# Side-chain choices in an antibody against a ribosome-associated protein

The surface this antibody covers consists of a loop, the helix that follows it, neighbouring strands and the start of a second helix. It belongs to an HPF/RaiA family ribosome-associated protein from Mycoplasmoides. All structures and outcomes here come from computation, and none from experiment.

Target sequence: MTNLNLQIRWKNMDKDVLAEEYFYNKITKLLDFNFVNVDEKFKAEITYYAKSNKYKSSLSFAIKGRPDVHAKSNEYSNLQHSINELVEKTLDQLRRIKTQFKNN

Starting antibody Fv: VH: EVQLQQSGPDLVKPGASVKISCKTSGYTFTNYIMHWVKQSHGKSLEWIGGISPELGYASYNQKFKDKATMTVDKSSSTGYMELRSLTSEDSAVYYCTRGEFKKRSGNGLSYWGQGTLVTVSS VL: DIQMTQTTSSLSASLGDRVTITCSASQGISNYLNWYQQKPDGTVKLLIYYASRLQSGVPSRFSGSGSGTDYSLTISNLEPEDIATYYCQQSYSLPLTFGGGTKLEIK

Backbone model:
């Protein structure tokens, strides 16, 4: 039922349909934060590095009353591990922002 | 050499369950998705689902969501698929296969197990 | 779900022939189209991925072409070991779906 606007740029690789589904499902948790608007565009990039045979992912989106959120994963040989780290880092940022709103 | 070795054929009764194994070798198990495919007699191939061994995340074809459960054992580099509440419609050959998601793979299913025949008898 | 159609279910050809097997999708799939060979013993092998890319270890007599909704697999010099059923499959969206197959026989 989530109507999240996720745009993924696949750099130096083909679209990976399971990774796309995994990413989409993982980032729906970002909507648990009331300052994250479902109508925002979530911009992601997944990059393959041929020389190291590794992947990196990134995510950017706007939030209410604050500068845009930007997160990046480390490089991993497993793409879904890259996505998992990215989402956890994003959730960690949002949790810190939520605490700031409560204390203000 | 990449190999996917499946468990042998099963003859099972309606209402029972069966668990098919797919032991892998020749590659890093956790770096690739394991997919499962059904082929009924005289019919085409149907994608059941795929599972990430690293994360345990599974994606199912909605048609099989209530029929199949995929799991993995990272320590033995083995994937499993359990089929439950078996009926004659579940009689088929079942394949495990390795998905290619690296480096311009087209999401191809690059290596296949030999298939496991499941026969559901009355 | 994206339906994949192989209208020719069976095809007979002579050794040395050039054979073309076609496949169509119910919507555009942006070249996310793969071809598989299934031998009579049930062995399945990836031949072509991303419409036209040859899988490692596959003879160069196999080639793929097409775009949008319409794709083809060509065997340029039919060999006896090419007796098999050939399946197309889209990987543009989930669920992954296969064509009905084209059985190739030698005359």
């Amino acid at each position: 039922m989530t109507n999240l606007n996720l745009q993924i740029r696949w750099k130096n690789m083909d679209k990976d349909v399971l990774a796309e589904e995994y990413f989409y499902n993982k980032i729906t948790k970002l909507l648990d934060f009331n300052f994250v608007n479902v109508d925002e565009k979530f911009k992601a990039e997944i990059t393959y590095y041929a020389k190291s045979n590794k992947y990196k992912s990134s995510l950017s989106f706007a939030i209410k009353g604050r500068p845009d959120v930007h997160a990046k994963s480390n490089e991993y040989s497993n793409l879904q591990h890259s996505i998992n780290e990215l989402v956890e880092k994003t959730l960690d940022q949002l949790r810190r922002i939520k605490t700031q709103f409560k204390n203000n | 050499e990449v190999q996917l070795q499946q468990s042998g054929p099963d003859l099972v009764k309606p209402g029972a369950s069966v668990k098919i194994s797919c032991k892998t070798s020749g590659y890093t198990f956790t770096n690739y998705i394991m997919h499962w495919v059904k082929q009924s007699h005289g019919k085409s191939l149907e994608w059941i689902g795929g599972i990430s061994p690293e994360l345990g995340y599974a994606s199912y074809n909605q048609k099989f969501k209530d029929k199949a459960t995929m799991t993995v054992d990272k320590s033995s580099s083995t994937g499993y698929m359990e089929l439950r509440s078996l009926t004659s419609e579940d009689s088929a050959v079942y394949y495990c296969t390795r998905g290619e998601f690296k480096k311009r793979s087209g999401n191809g299913l690059s290596y296949w197990g030999q298939g496991t025949l499941v026969t559901v008898s009355s | 779900d994206i339906q994949m159609t192989q209208t020719t279910s069976s095809l007979s050809a002579s050794l040395g022939d050039r054979v073309t097997i076609t496949c169509s999708a119910s919507q555009g799939i942006s070249n996310y189209l793969n071809w598989y060979q299934q031998k009579p013993d049930g062995t399945v092998k990836l031949l072509i991925y991303y419409a036209s890319r040859l899988q490692s270890g596959v003879p160069s007599r196999f080639s793929g072409s097409g775009s949008g909704t319409d794709y083809s697999l060509t065997i340029s010099n039919l060999e006896p070991e090419d007796i098999a059923t050939y399946y197309c499959q889209q990987s543009y969206s989930l669920p992954l779906t296969f064509g009905g197959g084209t059985k190739l026989e030698i005359k």

Numbering is sequential along each chain. Antibody residues are labelled heavy or light, and each design is built from, and compared with, the best design so far.

## Design 1: light Tyr50Leu

Light Tyr50, in CDR-L2, rests against target Asp14 in the loop. Replacing it with leucine is predicted to be beneficial, and the mutation is kept. Leucine maintains that contact, while light Tyr92 stops packing against target Lys15. These contacts do not explain the gain.

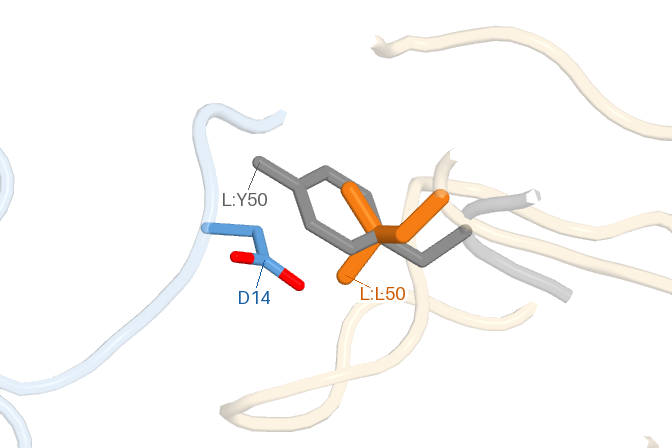
Light Tyr50Leu beside target Asp14, with the old side chain gray, the new one orange and the target blue. The close-ups each come from a single predicted structure, whose polar contacts are dashed; the text follows the consensus of the predictions, so the two can differ.

## Design 2: heavy Ile33Val, Phe101Val and Ser105Gly

Heavy Ile33, in CDR-H1, touches target Leu18. In CDR-H3, heavy Phe101 lies against target Asp16, and the backbone of heavy Ser105 hydrogen-bonds to target Asp14.

The design ranks better, and all three mutations carry forward. Val33 and Gly105 preserve the old contacts, while Val101 only grazes Asp16. Heavy Leu55 trades packing against target Gln80 for target Leu18 and Ala19, and heavy Glu54 exchanges a hydrogen bond to target His81 for a backbone bond to target Asn78. Smaller side chains may let CDR-H2 settle differently, but no single mutation can take the credit.

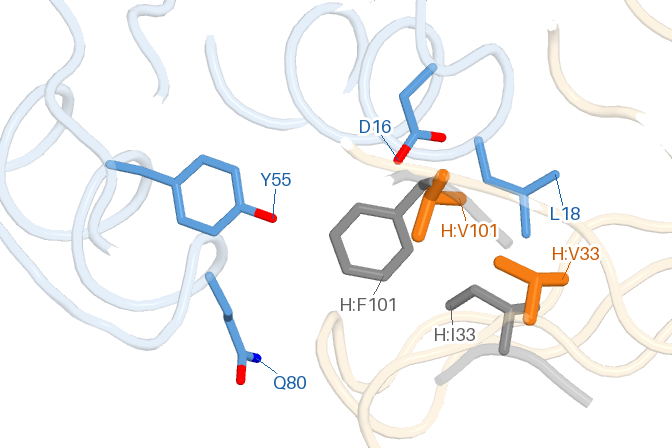
Heavy Phe101Val and Ile33Val with target Asp16, Leu18, Tyr55 and Gln80.

## Design 3: heavy Gly50Ser

Heavy Gly50, in CDR-H2, makes only marginal contact with target Leu18. Serine here ranks worse and is dropped. It does reach Leu18, but heavy Leu55 loses target Leu18 and Ala19, and heavy Glu54 loses its bond to target Asn78. Even a small polar side chain may crowd this nonpolar spot.

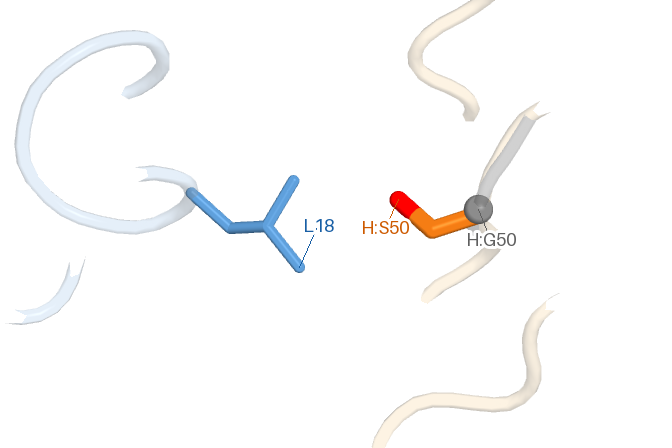
Heavy Gly50Ser near target Leu18, with the old binder laid onto the new pose.

## Design 4: light Leu94Trp

Light Leu94, in CDR-L3, nestles against target Val17, Leu18 and Glu21 on the helix. Tryptophan is predicted to be strongly deleterious, so leucine stays. The complex cannot be modelled reliably, leaving no new contacts to interpret. The large ring probably exceeds the available space.

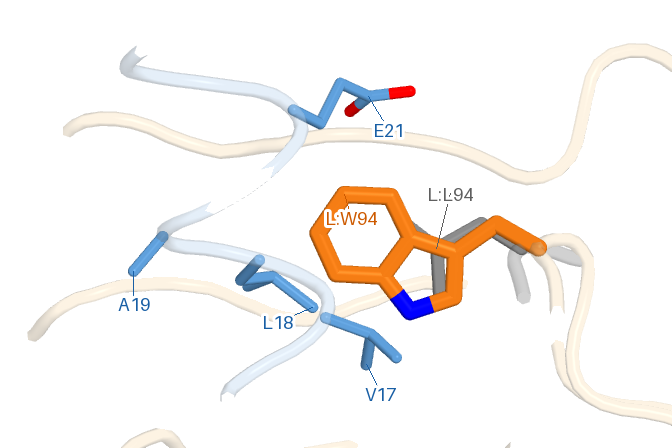
Light Leu94Trp laid onto the earlier pose, with target Val17, Leu18, Ala19 and Glu21.

## Design 5: heavy Leu55Asp

Heavy Leu55, in CDR-H2, contacts target Leu18, Ala19, Tyr22 and Leu79, and its backbone hydrogen-bonds to target Gln80. The aspartate design ranks worse and is set aside.

Asp55 touches and hydrogen-bonds to Tyr22 and forms a salt bridge with target Lys26, but gives up leucine's other partners. Heavy Tyr57 also loses target Glu21. The new polar bonds apparently cannot repay the loss of hydrophobic packing.

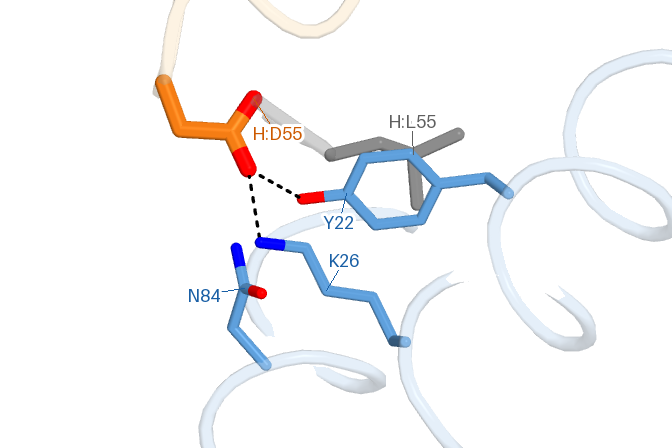
Heavy Leu55Asp with target Tyr22, Lys26 and Asn84, the old binder laid onto the new pose.

## Design 6: heavy Tyr57His

Heavy Tyr57, also in CDR-H2, lies against target Glu21 and Tyr22 and hydrogen-bonds to target Glu21 and Asn25. With histidine the design ranks far worse, and tyrosine is retained. No trustworthy pose emerges, but the shorter side chain plausibly cannot both cover the helix and reach its polar groups.

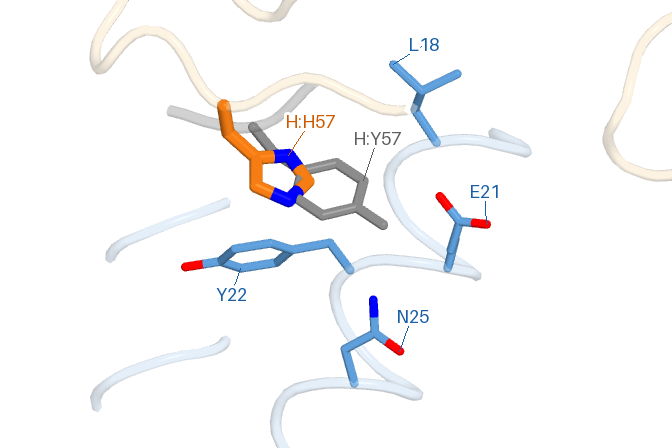
Heavy Tyr57His laid onto the earlier pose, with target Leu18, Glu21, Tyr22 and Asn25.

## Design 7: heavy Ile51Trp

Heavy Ile51, in CDR-H2, scarcely reaches target Leu18. Tryptophan is predicted to be beneficial and joins the best design so far. It is just as peripheral to the target, so direct contacts do not account for the result. An effect on the loop's shape is possible.

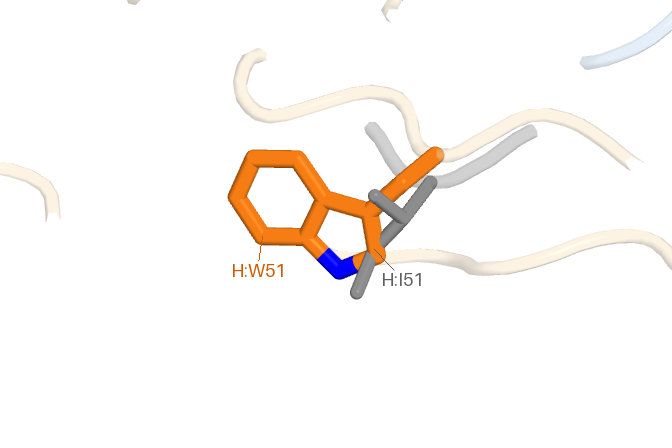
Heavy Ile51Trp, with no target residue close enough to be drawn.

## Design 8: heavy Tyr57Arg

Arginine now replaces heavy Tyr57, whose partners are target Glu21, Tyr22 and Asn25. The mutation is predicted to be deleterious and is discarded. Arg57 touches Tyr22 but makes no salt bridge with Glu21, and tyrosine's hydrogen bonds vanish. Heavy Ser59 also loses target Leu18. Together with the histidine result, this suggests that the site needs tyrosine's pairing of a flat ring and a distant hydroxyl.

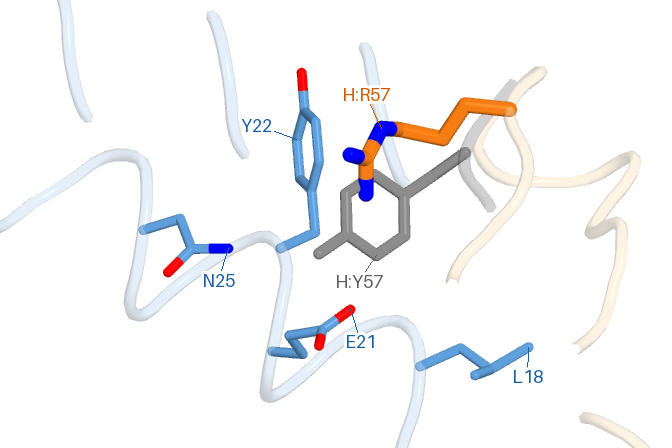
Heavy Tyr57Arg with target Leu18, Glu21, Tyr22 and Asn25.

## Design 9: light Tyr92Ser

Light Tyr92, in CDR-L3, leans on target Lys15 and hydrogen-bonds to it through its own backbone. Serine is predicted to be neutral and is not adopted. The packing goes but the backbone bond survives, suggesting that the ring adds little here.

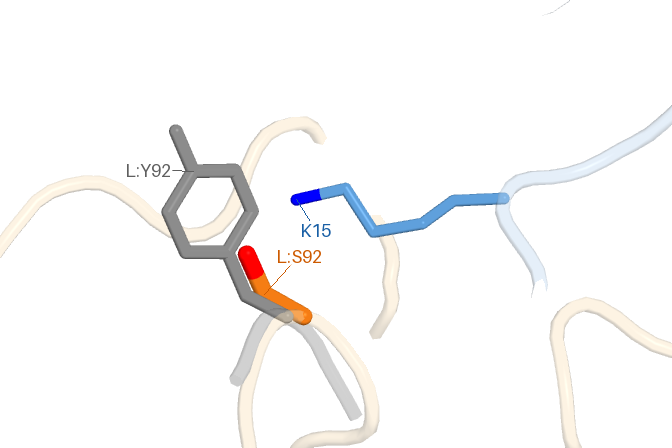
Light Tyr92Ser beside target Lys15.

## Design 10: heavy Glu54Asn

Heavy Glu54, in CDR-H2, touches target Tyr55 and Leu79, with a hydrogen bond to Tyr55 and a backbone bond to target Asn78. Asparagine ranks about the same, so glutamate remains. Only the bond to Tyr55 persists. A polar partner for that tyrosine may suffice, even without a charge.

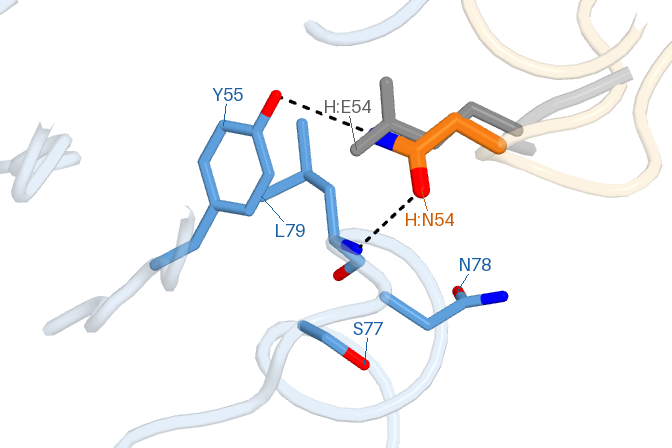
Heavy Glu54Asn with target Tyr55, Ser77, Asn78 and Leu79.

## Design 11: light Ser93Gly

Light Ser93, in CDR-L3, just brushes target Val17. Changing it to glycine leaves the ranking essentially unchanged, and serine stays. Glycine is equally distant, so there is probably little contact to lose.

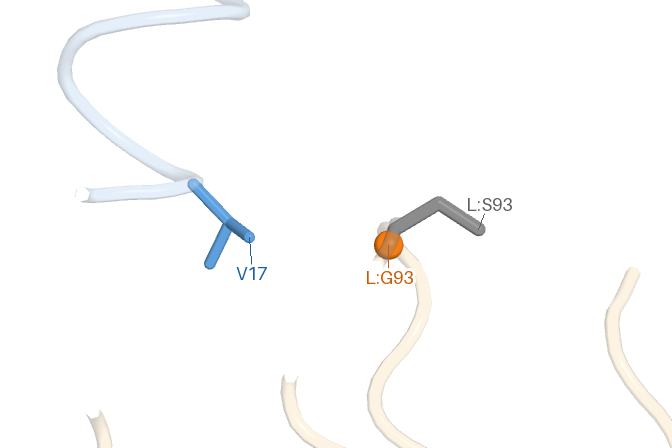
Light Ser93Gly near target Val17.

## Design 12: heavy Lys103Arg

Heavy Lys103, in CDR-H3, rests against target Asn12. Arginine is predicted to be neutral and is not carried forward. It lies against target Tyr48 instead, so one long, positive side chain seems to serve as well as the other.

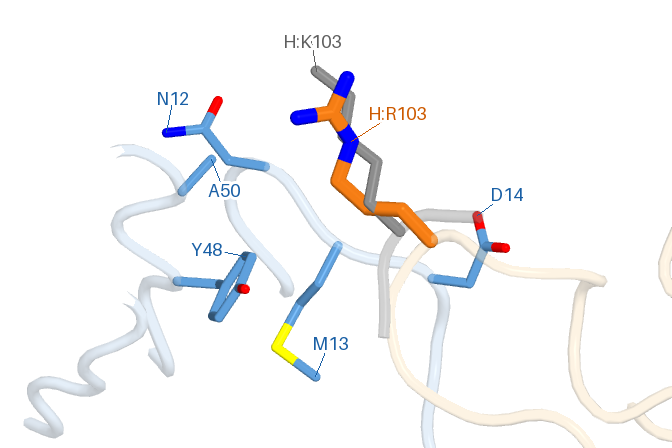
Heavy Lys103Arg with target Asn12, Met13, Asp14, Tyr48 and Ala50.

## Design 13: heavy Val33Ile and Trp51Ile, light Tyr92Ser

Two starting residues return, alongside the light-chain serine. Heavy Val33 contacts target Leu18, heavy Trp51 hardly does, and light Tyr92 packs and bonds with target Lys15.

The combination ranks far worse and is rejected. Contacts with Leu18 are similar, Ser92 keeps only its backbone bond, and heavy Glu54 loses its bond to target Asn78. Since Tyr92Ser alone is neutral, suspicion falls on the heavy-chain reversals, although the mutations may also interact.

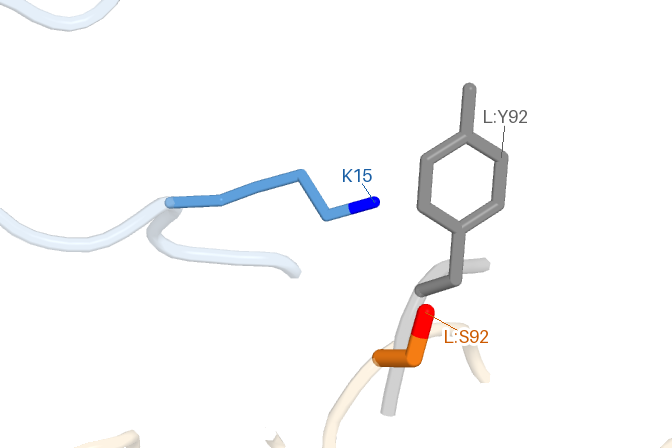
Light Tyr92Ser, one of this design's mutations, beside target Lys15.

## Design 14: light Leu94Tyr

Tyrosine takes the place of light Leu94 against target Val17, Leu18 and Glu21. The predicted effect is strongly deleterious, and leucine is kept. Tyr94 holds Val17 and Leu18 but loses Glu21, while heavy Ser52 and Tyr57 replace heavy Ser59 against Leu18. As with tryptophan, a bulky ring likely disturbs the fit of the helix.

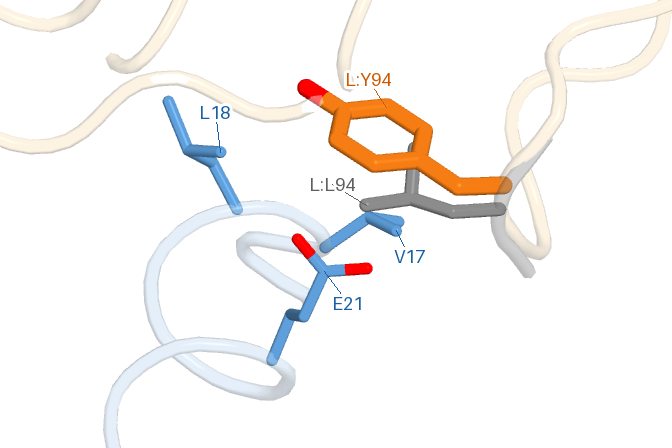
Light Leu94Tyr with target Val17, Leu18 and Glu21.

## Design 15: heavy Gly50Asp and Leu55Met, light Leu50Ala

Heavy Gly50 sits at the fringe of target Leu18, and light Leu50 now only skims target Asp14. Heavy Leu55 spans target Leu18, Ala19, Tyr22, Leu79 and Gln80.

This design ranks far worse, and none of its mutations is kept. Its pose is too uncertain to read. A charge near Leu18 is a plausible cause, given the serine result at heavy position 50, but the three effects cannot be separated.

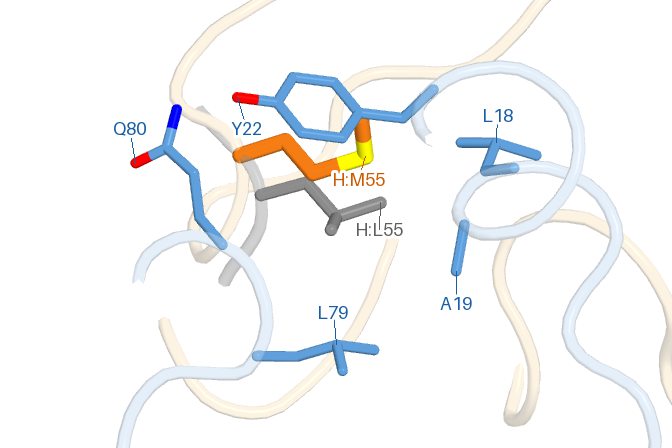
Heavy Leu55Met laid onto the earlier pose, with target Leu18, Ala19, Tyr22, Leu79 and Gln80.

## Design 16: heavy Gly105Ala

Heavy Gly105 by now has only faint contact with target Asp14. Alanine is predicted to be neutral, and glycine stays. The contact remains faint, and heavy Val33 slips away from target Leu18. There appears to be room for a methyl group, but no reward for it.

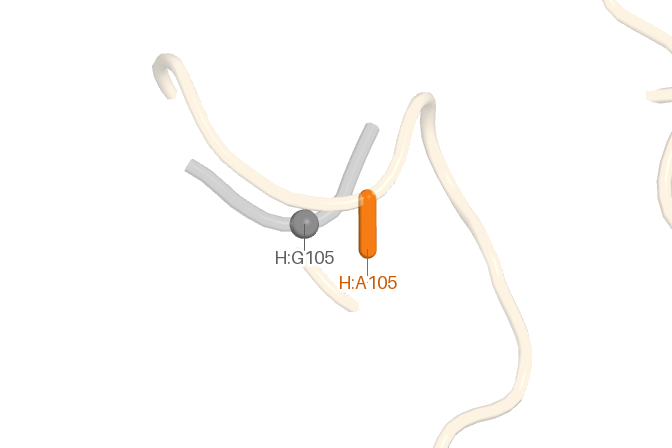
Heavy Gly105Ala, with no target residue near enough to be drawn.

## Design 17: heavy Leu55Lys, light Ser91Gly and Ser93Tyr

Heavy Leu55 fills the patch between the target's helices, while light Ser91 and Ser93 lie just within reach of target Val17. Together the mutations rank worse and are dropped.

Lys55 touches only target Gln80. Gly91 and Tyr93 remain marginal, the latter near target Lys15, Val17 and Glu20, and heavy Asn107 gains a hydrogen bond to the Val17 backbone. Lost hydrophobic packing is a likely cause, though this design alone cannot show it.

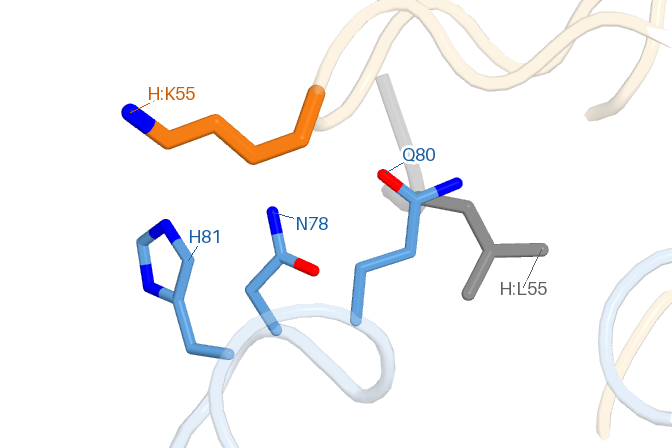
Heavy Leu55Lys with target Asn78, Gln80 and His81, the old binder laid onto the new pose.

## Design 18: heavy Leu55Lys

Here lysine alone replaces heavy Leu55, which contacts target Leu18, Ala19, Tyr22, Leu79 and Gln80. The design ranks far worse, so leucine remains.

Lys55 forms a salt bridge with target Asp16 but abandons the patch, and heavy Tyr57 and Ser59 lose packing against target Glu21 and Leu18, respectively. The light-chain pair in Design 17 may have softened this loss. Neither charge seems able to stand in for leucine.

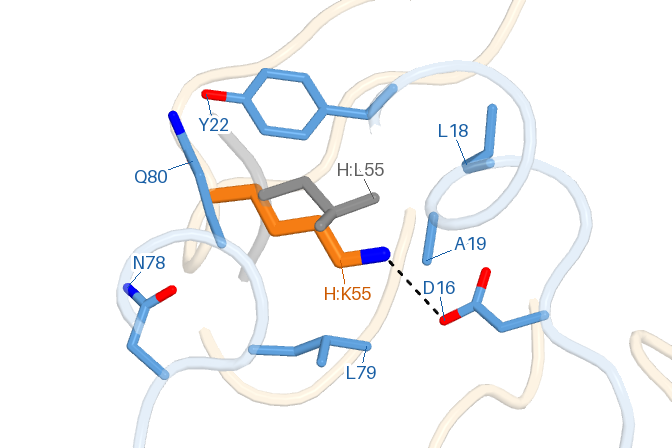
Heavy Leu55Lys with target Asp16, Leu18, Ala19, Tyr22, Asn78, Leu79 and Gln80.

## What this target wants from a binder

Design 7 is the best overall, with a confidently modelled interface, and ranks far better than the start. It carries light Tyr50Leu and heavy Ile33Val, Ile51Trp, Phe101Val and Ser105Gly.

Final sequence: VH: EVQLQQSGPDLVKPGASVKISCKTSGYTFTNYVMHWVKQSHGKSLEWIGGWSPELGYASYNQKFKDKATMTVDKSSSTGYMELRSLTSEDSAVYYCTRGEVKKRGGNGLSYWGQGTLVTVSS VL: DIQMTQTTSSLSASLGDRVTITCSASQGISNYLNWYQQKPDGTVKLLIYLASRLQSGVPSRFSGSGSGTDYSLTISNLEPEDIATYYCQQSYSLPLTFGGGTKLEIK

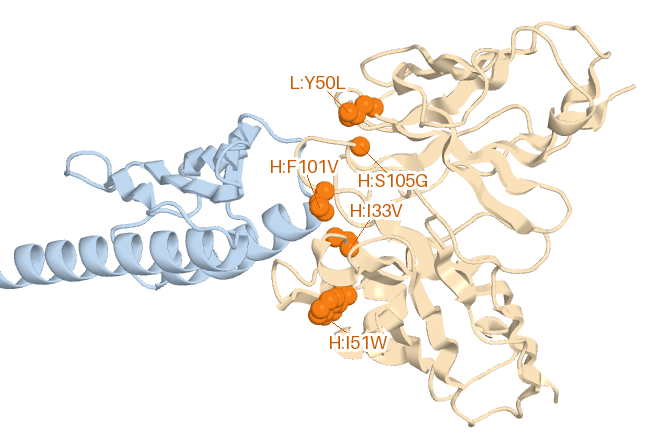
The final complex, with the target pale blue, the binder pale orange and side chains that differ from the start as orange spheres.

The predictions favor a close, nonpolar fit around target Leu18. Leucine at heavy 55 bridges the two helices, leucine at light 94 covers target Val17 and Leu18, and tyrosine at heavy 57 supplies both packing and hydrogen bonds to target Glu21 and Asn25. They also favor glycine at heavy 50, tryptophan at heavy 51, leucine at light 50 and, as a group, the smaller residues at heavy 33, 101 and 105.

The loop around target Asp14 and Lys15 is held largely by hydrogen bonds involving backbone atoms, from heavy Lys102, Gly106 and Asn107 and light Tyr32 and Tyr92. Heavy 54, 103 and 105 and light 92 and 93 each tolerate the single substitution tried.

The predictions argue against charges at heavy 55, large aromatic rings at light 94, histidine or arginine at heavy 57, and added side chains at heavy 50. On this surface, a new salt bridge is not expected to make up for lost hydrophobic packing.